# Tuning a nanobody against an HTH crp-type domain

The surface this nanobody covers runs from a pair of strands, across a loop and onto the start of a helix, with a proline from another loop alongside. It belongs to a bacterial HTH crp-type domain-containing protein and mixes exposed hydrophobic side chains with lysines and glutamates. All structures and binding outcomes here are computed, not measured.

Target sequence: MIQLIEQVTFQKLDQRLAAILLRRGPALHTTHQQLADELGSVREVISRLLNDFKEQGAVAVERGKIFVLKETILQQIAQTEGDFSH

Starting nanobody: QVQLQESGGGLVQAGGSLRLSCAASGSISSLNTMTWYRQAPGKQREWVATMKEDGRLAYASSVEGRFTLSRDNAKNTVYLQMNSLKPEDTAVYYCNLYMNLRNYWGQGTQVTVSS

Here is the predicted structure of the unmutated complex.
């Protein structure tokens, strides 16, 4: 059960945030608190993740608005796969 | 190799207009994202406007309605038409080209808006 729960919830918070932005973009009218509630997190964590995305140029962040600028950056974050060499 | 050159900056009175150009040279993919940023002295660089690879446009709230993006694909050039300029628009304007998972930057062009 613990292994199954970890597999079901293995997707990291940054992956889940990136997926939401891609799904609801390219212009989102939302607050960092609302995103935190949706993701089961706290506002401060969501704000740090959004700043990381902004520093990568993937989004622009304004009061009550998020613009998706470079979808491929978010797609790579959302689609993080374990790439294992043999 | 990709190079970007901004041009069209200068001194203009408040209420005036300028058109900035960002000309790209080298191997330019049609699947690119072009962004204008600006940086005033003593401030952090701020986002101004983006033309996405599918042609969709996004503008910072501070410039929406006054600034317009356009492009000339034959010249690999993106333009920023800046109307109703305010002293607060004074900054060095930089273009950024994102393609093939890489960012390319121009050297910037100065825009000065006097009252």
């Amino acid at each position: 059960m613990i292994q199954l729960i970890e597999q079901v919830t293995f997707q990291k918070l940054d992956q889940r945030l990136a997926a939401i932005l891609l799904r609801r973009g390219p212009a989102l009218h939302t607050t960092h608190q609302q995103l935190a509630d949706e993701l089961g997190s706290v506002r401060e964590v969501i704000s740090r993740l959004l700043n990381d995305f902004k520093e990568q140029g993937a989004v622009a962040v304004e009061r009550g608005k998020i613009f998706v600028l470079k979808e491929t950056i978010l797609q790579q974050i959302a689609q993080t796969e374990g790439d294992f060499s043999h | 190799q990709v190079q970007l050159q901004e041009s069209g900056g200068g001194l203009v009175q408040a209420g005036g207009s300028l058109r900035l150009s960002c000309a790209a040279s080298g191997s330019i993919s049609s699947l690119n994202t072009m962004t204008w940023y600006r940086q005033a002295p003593g401030k952090q660089r701020e986002w101004v406007a983006t033309m996405k690879e599918d042609g969709r446009l996004a503008y910072a709230s501070s410039v929406e309605g006054r600034f317009t993006l356009s492009r000339d694909n034959a010249k690999n050039t993106v333009y920023l038409q800046m109307n109703s300029l305010k002293p607060e628009d004074t900054a060095v304007y930089y273009c950024n080209l994102y393609m093939n998972l890489r960012n390319y930057w121009g050297q910037g062009t100065q825009v000065t808006v006097s009252s």

Numbering is sequential along each chain, with no antibody scheme. At the start, the nanobody's framework Trp47 lies against target Ala60, Phe67 and Leu69, and its Ser61 hydrogen-bonds to target Glu62. CDR2 meets target Pro26, Val68, Leu69 and Glu71, while CDR3 covers target Lys70 and the helix beyond. Each round mutates the parent sequence, meaning the best design so far.

## 1. Tyr59 to Gln, Leu101 to Ser

Mutating Tyr59 to Gln in CDR2 and Leu101 to Ser in CDR3 gives a large predicted loss. Tyr59 only grazes target Phe67, while Leu101 rests on target Gln76. Both replacements remove hydrophobic surface, but the variant cannot be placed reliably, and neither can be blamed individually. The starting sequence remains the parent.

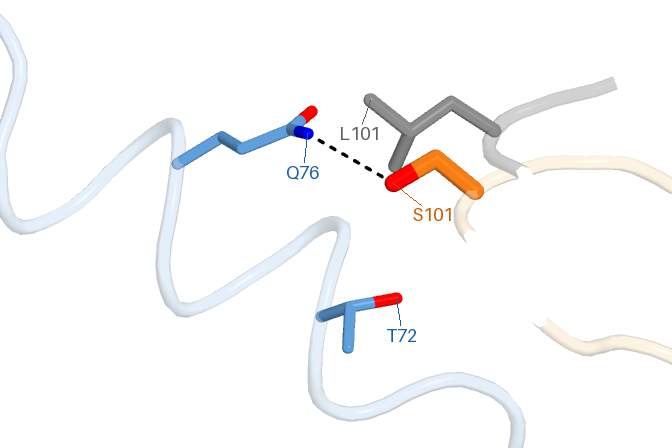
Leu101 to Ser beside target Thr72 and Gln76, with the old side chain gray, the new one orange and target residues blue. The close-ups each come from a single predicted structure, whose polar contacts are dashed; the discussion ignores those that don't recur across predictions.

## 2. Arg56 to Ile

Arg56 to Ile, in CDR2, makes a better predicted binder. Arginine lies against target Pro26, whereas isoleucine only brushes it, so the contacts do not explain the gain. A compact nonpolar side chain may simply cost less to hold beside a proline than a flexible, charged one. Ile56 enters the parent sequence.

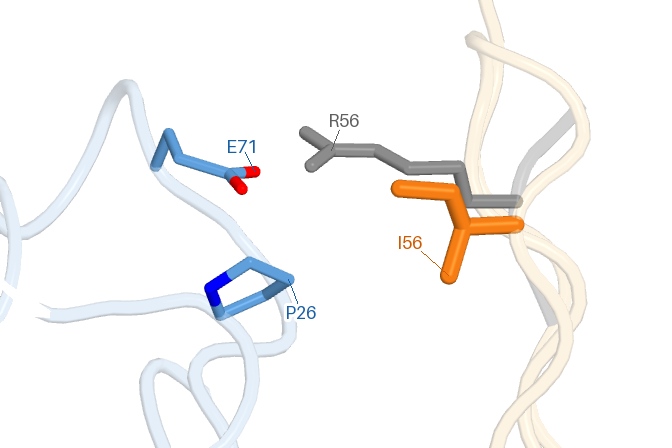
Arg56 to Ile near target Pro26 and Glu71.

## 3. Tyr98 to Phe

Tyr98 to Phe, in CDR3, leaves predicted binding essentially unchanged. The ring still sits against target Lys70 and Ile73, and the lost hydrogen bond to target Thr72 appears to be worth little. The parent keeps tyrosine.

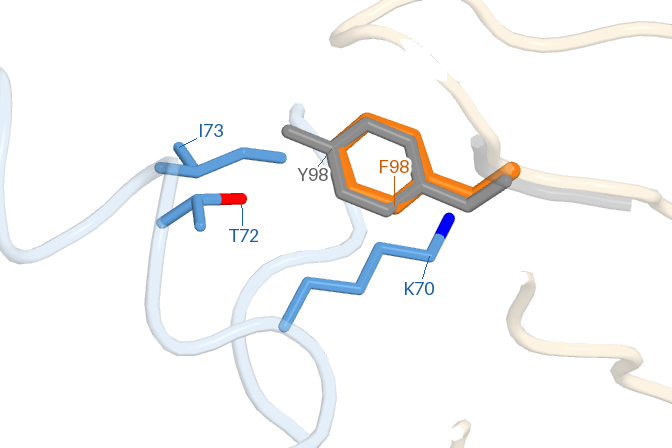
Tyr98 to Phe with target Lys70, Thr72 and Ile73.

## 4. Tyr98 to Asp

Changing Tyr98 to Asp produces a large predicted loss, with no dependable binding geometry. Aspartate might seem a partner for target Lys70, but it is short and charged, and probably cannot replace a ring lying against that lysine and target Ile73. The mutation is dropped.

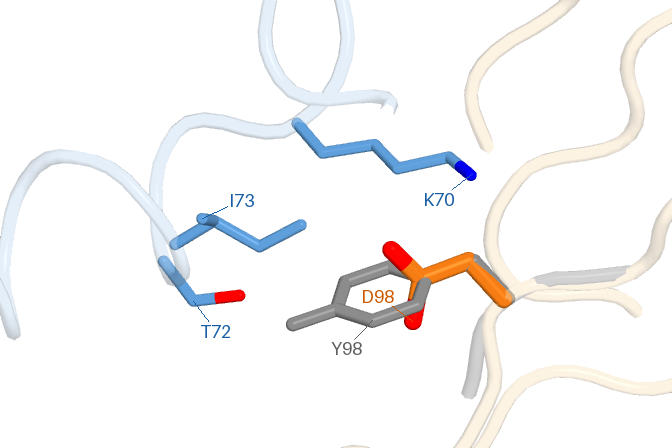
Tyr98 to Asp, laid onto the parent's pose, with target Lys70, Thr72 and Ile73.

## 5. Tyr98 to Leu, Leu101 to Tyr

With Tyr98 to Leu and Leu101 to Tyr, the nanobody is a much poorer predicted binder. The swap takes the ring away from target Lys70 and Ile73 and adds bulk where the parent's Leu101 meets target Thr72. Either could disturb CDR3, but the modelled complex is too uncertain to say which. The parent stands.

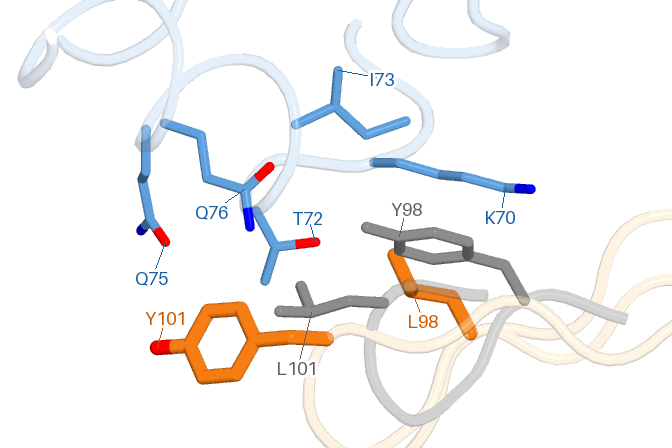
Tyr98 to Leu and Leu101 to Tyr with target Lys70, Thr72, Ile73, Gln75 and Gln76.

## 6. Lys52 to Asp, Tyr98 to Phe

Pairing Lys52 to Asp in CDR2 with Tyr98 to Phe brings a large predicted loss. Lys52 hydrogen-bonds to the backbone of target Val68 and forms a salt bridge with target Glu71; the variant has no convincing placement. Since Phe98 alone is tolerated, suspicion falls on Asp52, which would bring a negative charge toward that glutamate. Neither mutation is kept.

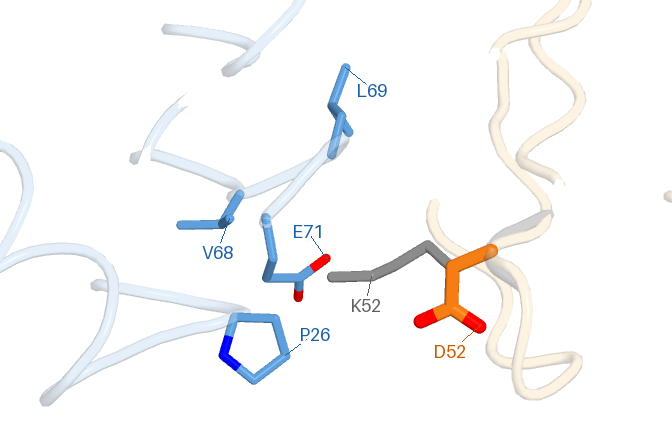
Lys52 to Asp, laid onto the parent's pose, with target Pro26, Val68, Leu69 and Glu71.

## 7. Asn103 to Phe

Asn103 to Phe, in CDR3, yields a far poorer predicted binder and is discarded. Asparagine hydrogen-bonds to target Lys70, which a phenyl ring cannot do. The new pose is uncertain, so the lost bond and the added bulk are both plausible causes.

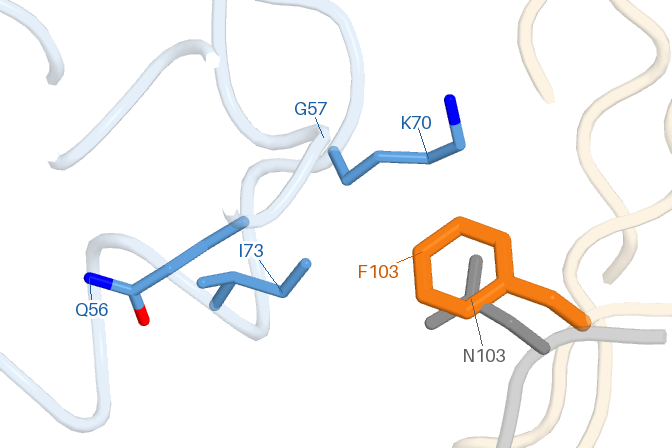
Asn103 to Phe with target Gln56, Gly57, Lys70 and Ile73.

## 8. Ala58 to Val

Mutating Ala58 to Val in CDR2 makes no appreciable difference to predicted binding. Alanine scarcely reaches target Phe67, and valine settles against it, but the added contact is apparently too modest to matter. The parent retains alanine.

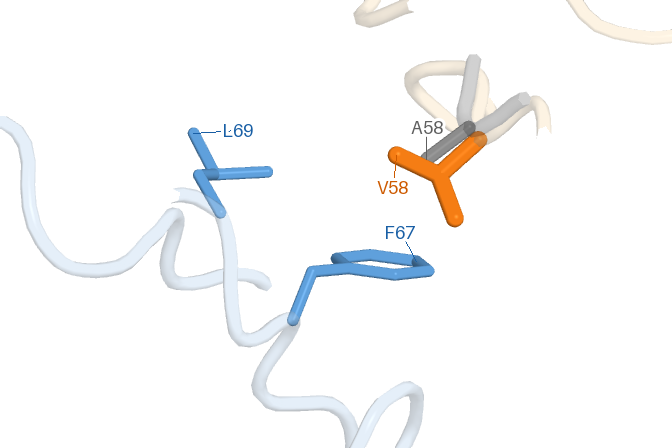
Ala58 to Val beside target Phe67 and Leu69.

## 9. Thr33 to Ser, Tyr98 to Arg

Thr33 to Ser in CDR1, together with Tyr98 to Arg, causes a large predicted loss and leaves the binding mode unresolved. Thr33 only skims target Leu69, whereas Arg98 would replace a well-seated ring with a positive charge beside target Lys70. That makes arginine the likelier cause, though it is not tested alone. The parent is unchanged.

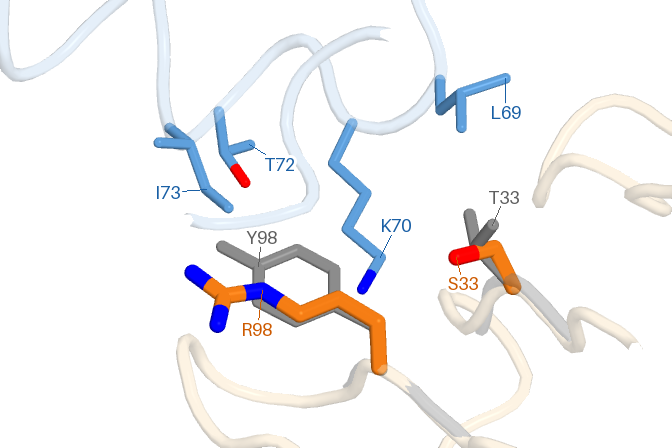
Tyr98 to Arg and Thr33 to Ser, laid onto the parent's pose, with target Leu69, Lys70, Thr72 and Ile73.

## 10. Ala58 to Leu, Tyr98 to Phe

Combining Ala58 to Leu with Tyr98 to Phe gives a predicted gain. Leu58 leans on target Phe67, and Phe98 keeps the ring against target Lys70 and Ile73 without the bond to Thr72. Elsewhere, nanobody Lys52 and Ile56 close onto target Pro26, and nanobody Ser61 gains a hydrogen bond to target Lys65.

Because Phe98 alone changes little, leucine is the probable source, perhaps filling space that valine cannot reach. Both mutations join the parent sequence.

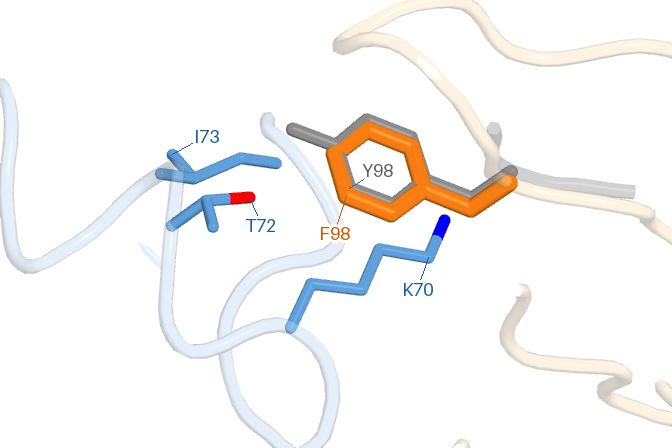
Tyr98 to Phe beside target Lys70, Thr72 and Ile73.

## 11. Lys52 to Asn, Ile56 to Val

After Lys52 to Asn and Ile56 to Val, predicted binding stays about level. Val56 maintains contact with target Pro26, but Asn52 gives up the salt bridge to target Glu71 and the backbone bonds to target Val68 and Leu69. Nanobody Glu53 gains a hydrogen bond to target Thr72, while nanobody Asp54 approaches the like-charged Glu71. Lysine's polar contacts seem more dispensable than they look. The parent stays as it is.

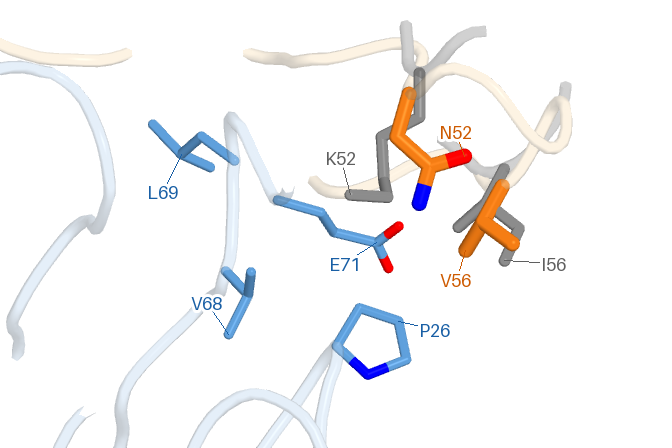
Lys52 to Asn and Ile56 to Val with target Pro26, Val68, Leu69 and Glu71.

## 12. Ile56 to Ser, Leu58 to Ala

Ile56 to Ser with Leu58 to Ala makes a much poorer predicted binder. Ser56 has no lasting contact, Ala58 hardly reaches target Phe67, and the nanobody shifts, with its Lys52 also leaving target Pro26. The two larger hydrophobic side chains probably help seat CDR2, and the parent keeps both.

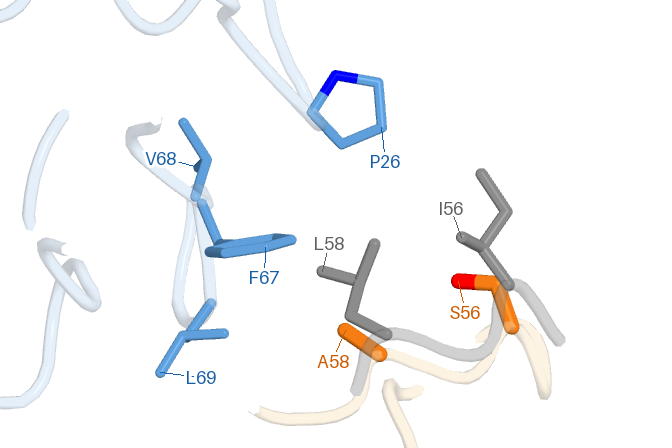
Leu58 to Ala and Ile56 to Ser with target Pro26, Phe67, Val68 and Leu69.

## 13. Thr50 to Trp, Asn96 to Asp

Introducing Thr50 to Trp in CDR2 and Asn96 to Asp in CDR3 leads to a large predicted loss. Locally, both look attractive. Trp50 keeps threonine's contact with target Leu69, bonds to its backbone and reaches target Pro26, while Asp96 turns a hydrogen bond with target Lys70 into a salt bridge.

However, nanobody Lys52 and Ile56 both come away from Pro26, and Lys52 loses its bond to target Val68. The indole may be displacing its neighbours, although Asp96 could share the blame. Neither is carried forward.

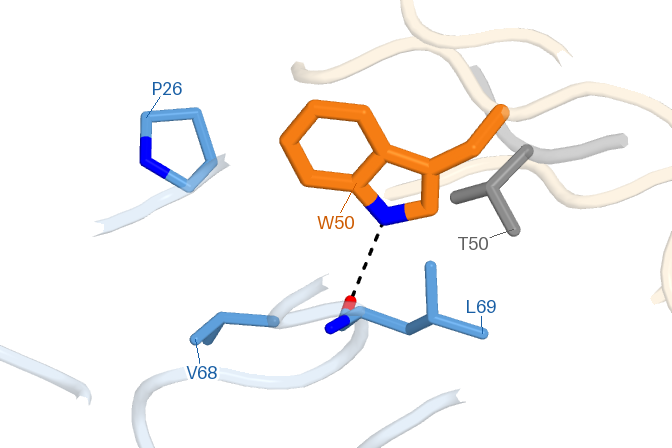
Thr50 to Trp with target Pro26, Val68 and Leu69.

## 14. Lys52 to Tyr, Phe98 to Tyr

The variant carrying Lys52 to Tyr and Phe98 to Tyr is a far poorer predicted binder. Tyr52 lies against target Pro26 and Glu71 and still bonds to the Val68 backbone, but loses the salt bridge and the bond to target Leu69. Nanobody Thr50 also parts from Leu69, suggesting that the rigid ring fits badly. Tyr98 regains its hydrogen bond to target Thr72. The parent is retained.

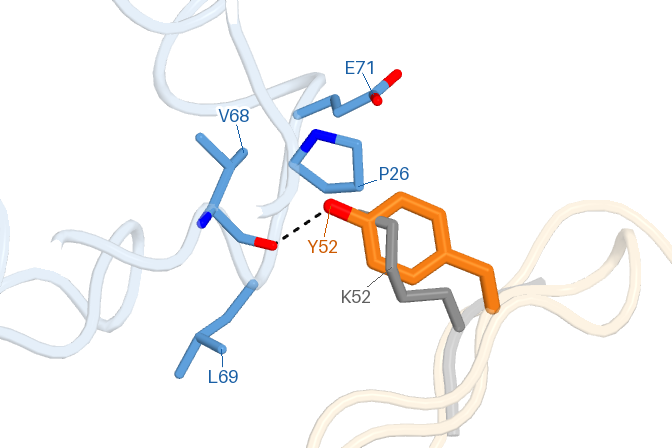
Lys52 to Tyr with target Pro26, Val68, Leu69 and Glu71.

## 15. Phe98 to Tyr

Phe98 to Tyr alone is neutral for predicted binding, so the parent keeps phenylalanine. The ring stays against target Lys70 and Ile73, and restoring the bond to target Thr72 adds nothing evident. This points to Tyr52 for the loss in round 14 and to Leu58 for the gain in round 10.

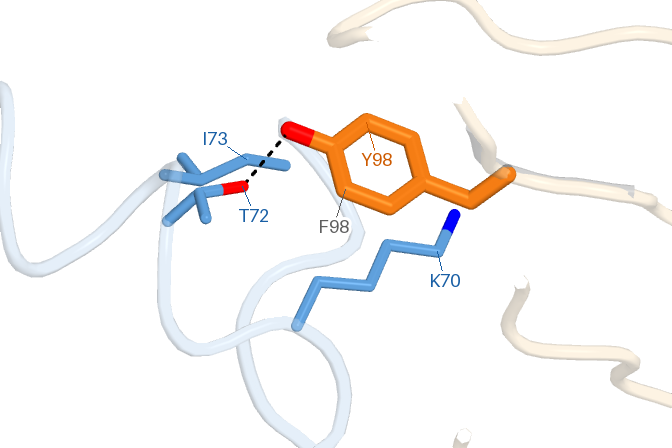
Phe98 to Tyr with target Lys70, Thr72 and Ile73.

## 16. Lys52 to Asn, Met99 to Asn

Lys52 to Asn, now with Met99 to Asn in CDR3, gives neither a predicted gain nor a loss. Position 99 makes no persistent contact in either form. Asn52 again trades lysine's bonds for glancing contact with target Pro26, Leu69 and Glu71, and nanobody Glu53 and Asp54 sit near that glutamate. The contacts do not explain why this is tolerated. The parent carries on unchanged.

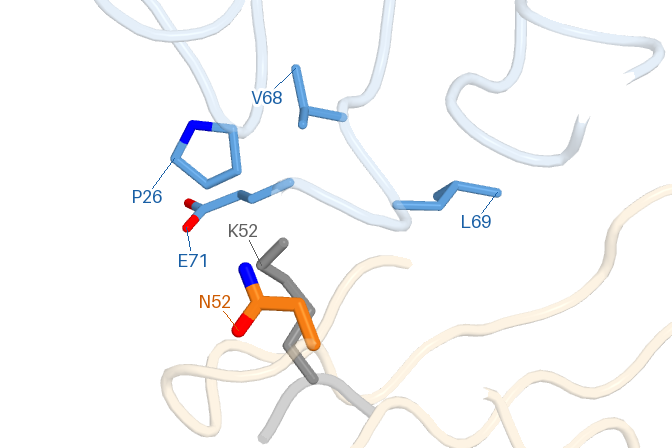
Lys52 to Asn with target Pro26, Val68, Leu69 and Glu71.

## 17. Thr35 to Val, Lys52 to Arg

Thr35 to Val in CDR1 and Lys52 to Arg together make a better predicted binder. Val35 lightly touches target Lys70, where threonine has no steady contact. Arg52 preserves the contact with target Pro26, the Val68 backbone bond and the Glu71 salt bridge. It loses the bond to target Leu69 but also lies along Glu71, and its broad guanidinium group may offset the nearby charge of nanobody Asp54. The credit cannot be divided between the mutations, and both are kept.

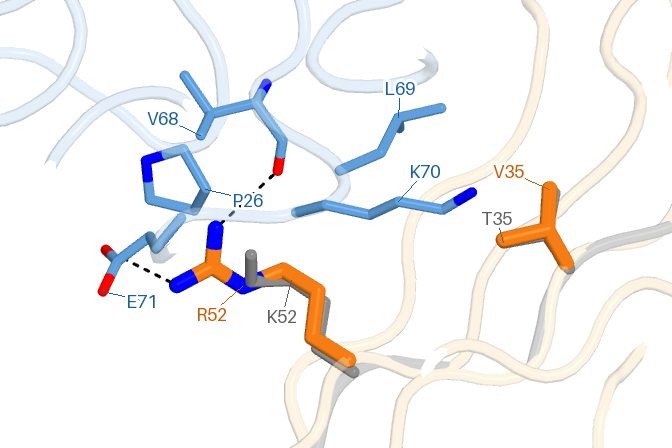
Lys52 to Arg and Thr35 to Val with target Pro26, Val68, Leu69, Lys70 and Glu71.

## The resulting design

The best design, a much better predicted binder than the start, carries Thr35 to Val, Lys52 to Arg, Arg56 to Ile, Ala58 to Leu and Tyr98 to Phe.

Final nanobody: QVQLQESGGGLVQAGGSLRLSCAASGSISSLNTMVWYRQAPGKQREWVATMREDGILLYASSVEGRFTLSRDNAKNTVYLQMNSLKPEDTAVYYCNLFMNLRNYWGQGTQVTVSS

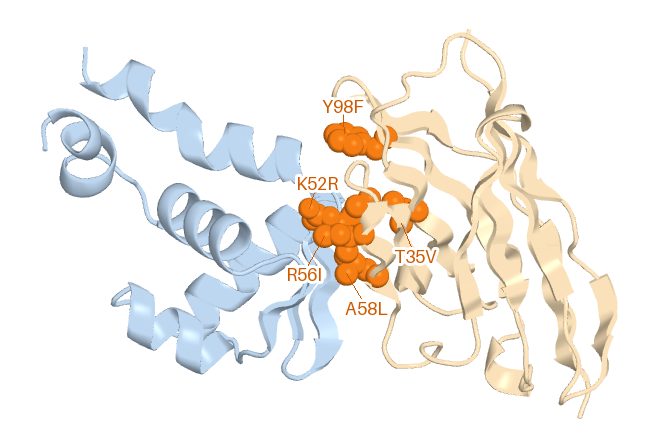
The whole final complex, with the target pale blue, the nanobody pale orange and side chains that differ from the start as orange spheres.

## What this target wants from a binder

The predictions favor hydrophobic cover over target Pro26, Phe67 and Leu69. Nanobody Trp47 and Thr50 supply part of it, joined by leucine at 58 and an aliphatic residue such as isoleucine at 56. Against target Lys70 and Ile73, they favor an aromatic ring at nanobody position 98, with phenylalanine and tyrosine serving about equally.

Polar contacts surround this patch: nanobody Asn96 and Asn103 bond to target Lys70, and nanobody Ser61 to target Glu62 and Lys65, although Ser61, like Trp47, is untested by mutation. Facing target Glu71, the favored design has arginine at 52, introduced alongside Val35, while lysine and asparagine are also workable.

The predictions argue against aspartate or tyrosine at nanobody position 52, losing the ring at 98, phenylalanine at 103, and shrinking 56 and 58 together. They also disfavor Trp50 paired with Asp96, whose new contacts come with the loss of their neighbours' hold on the target.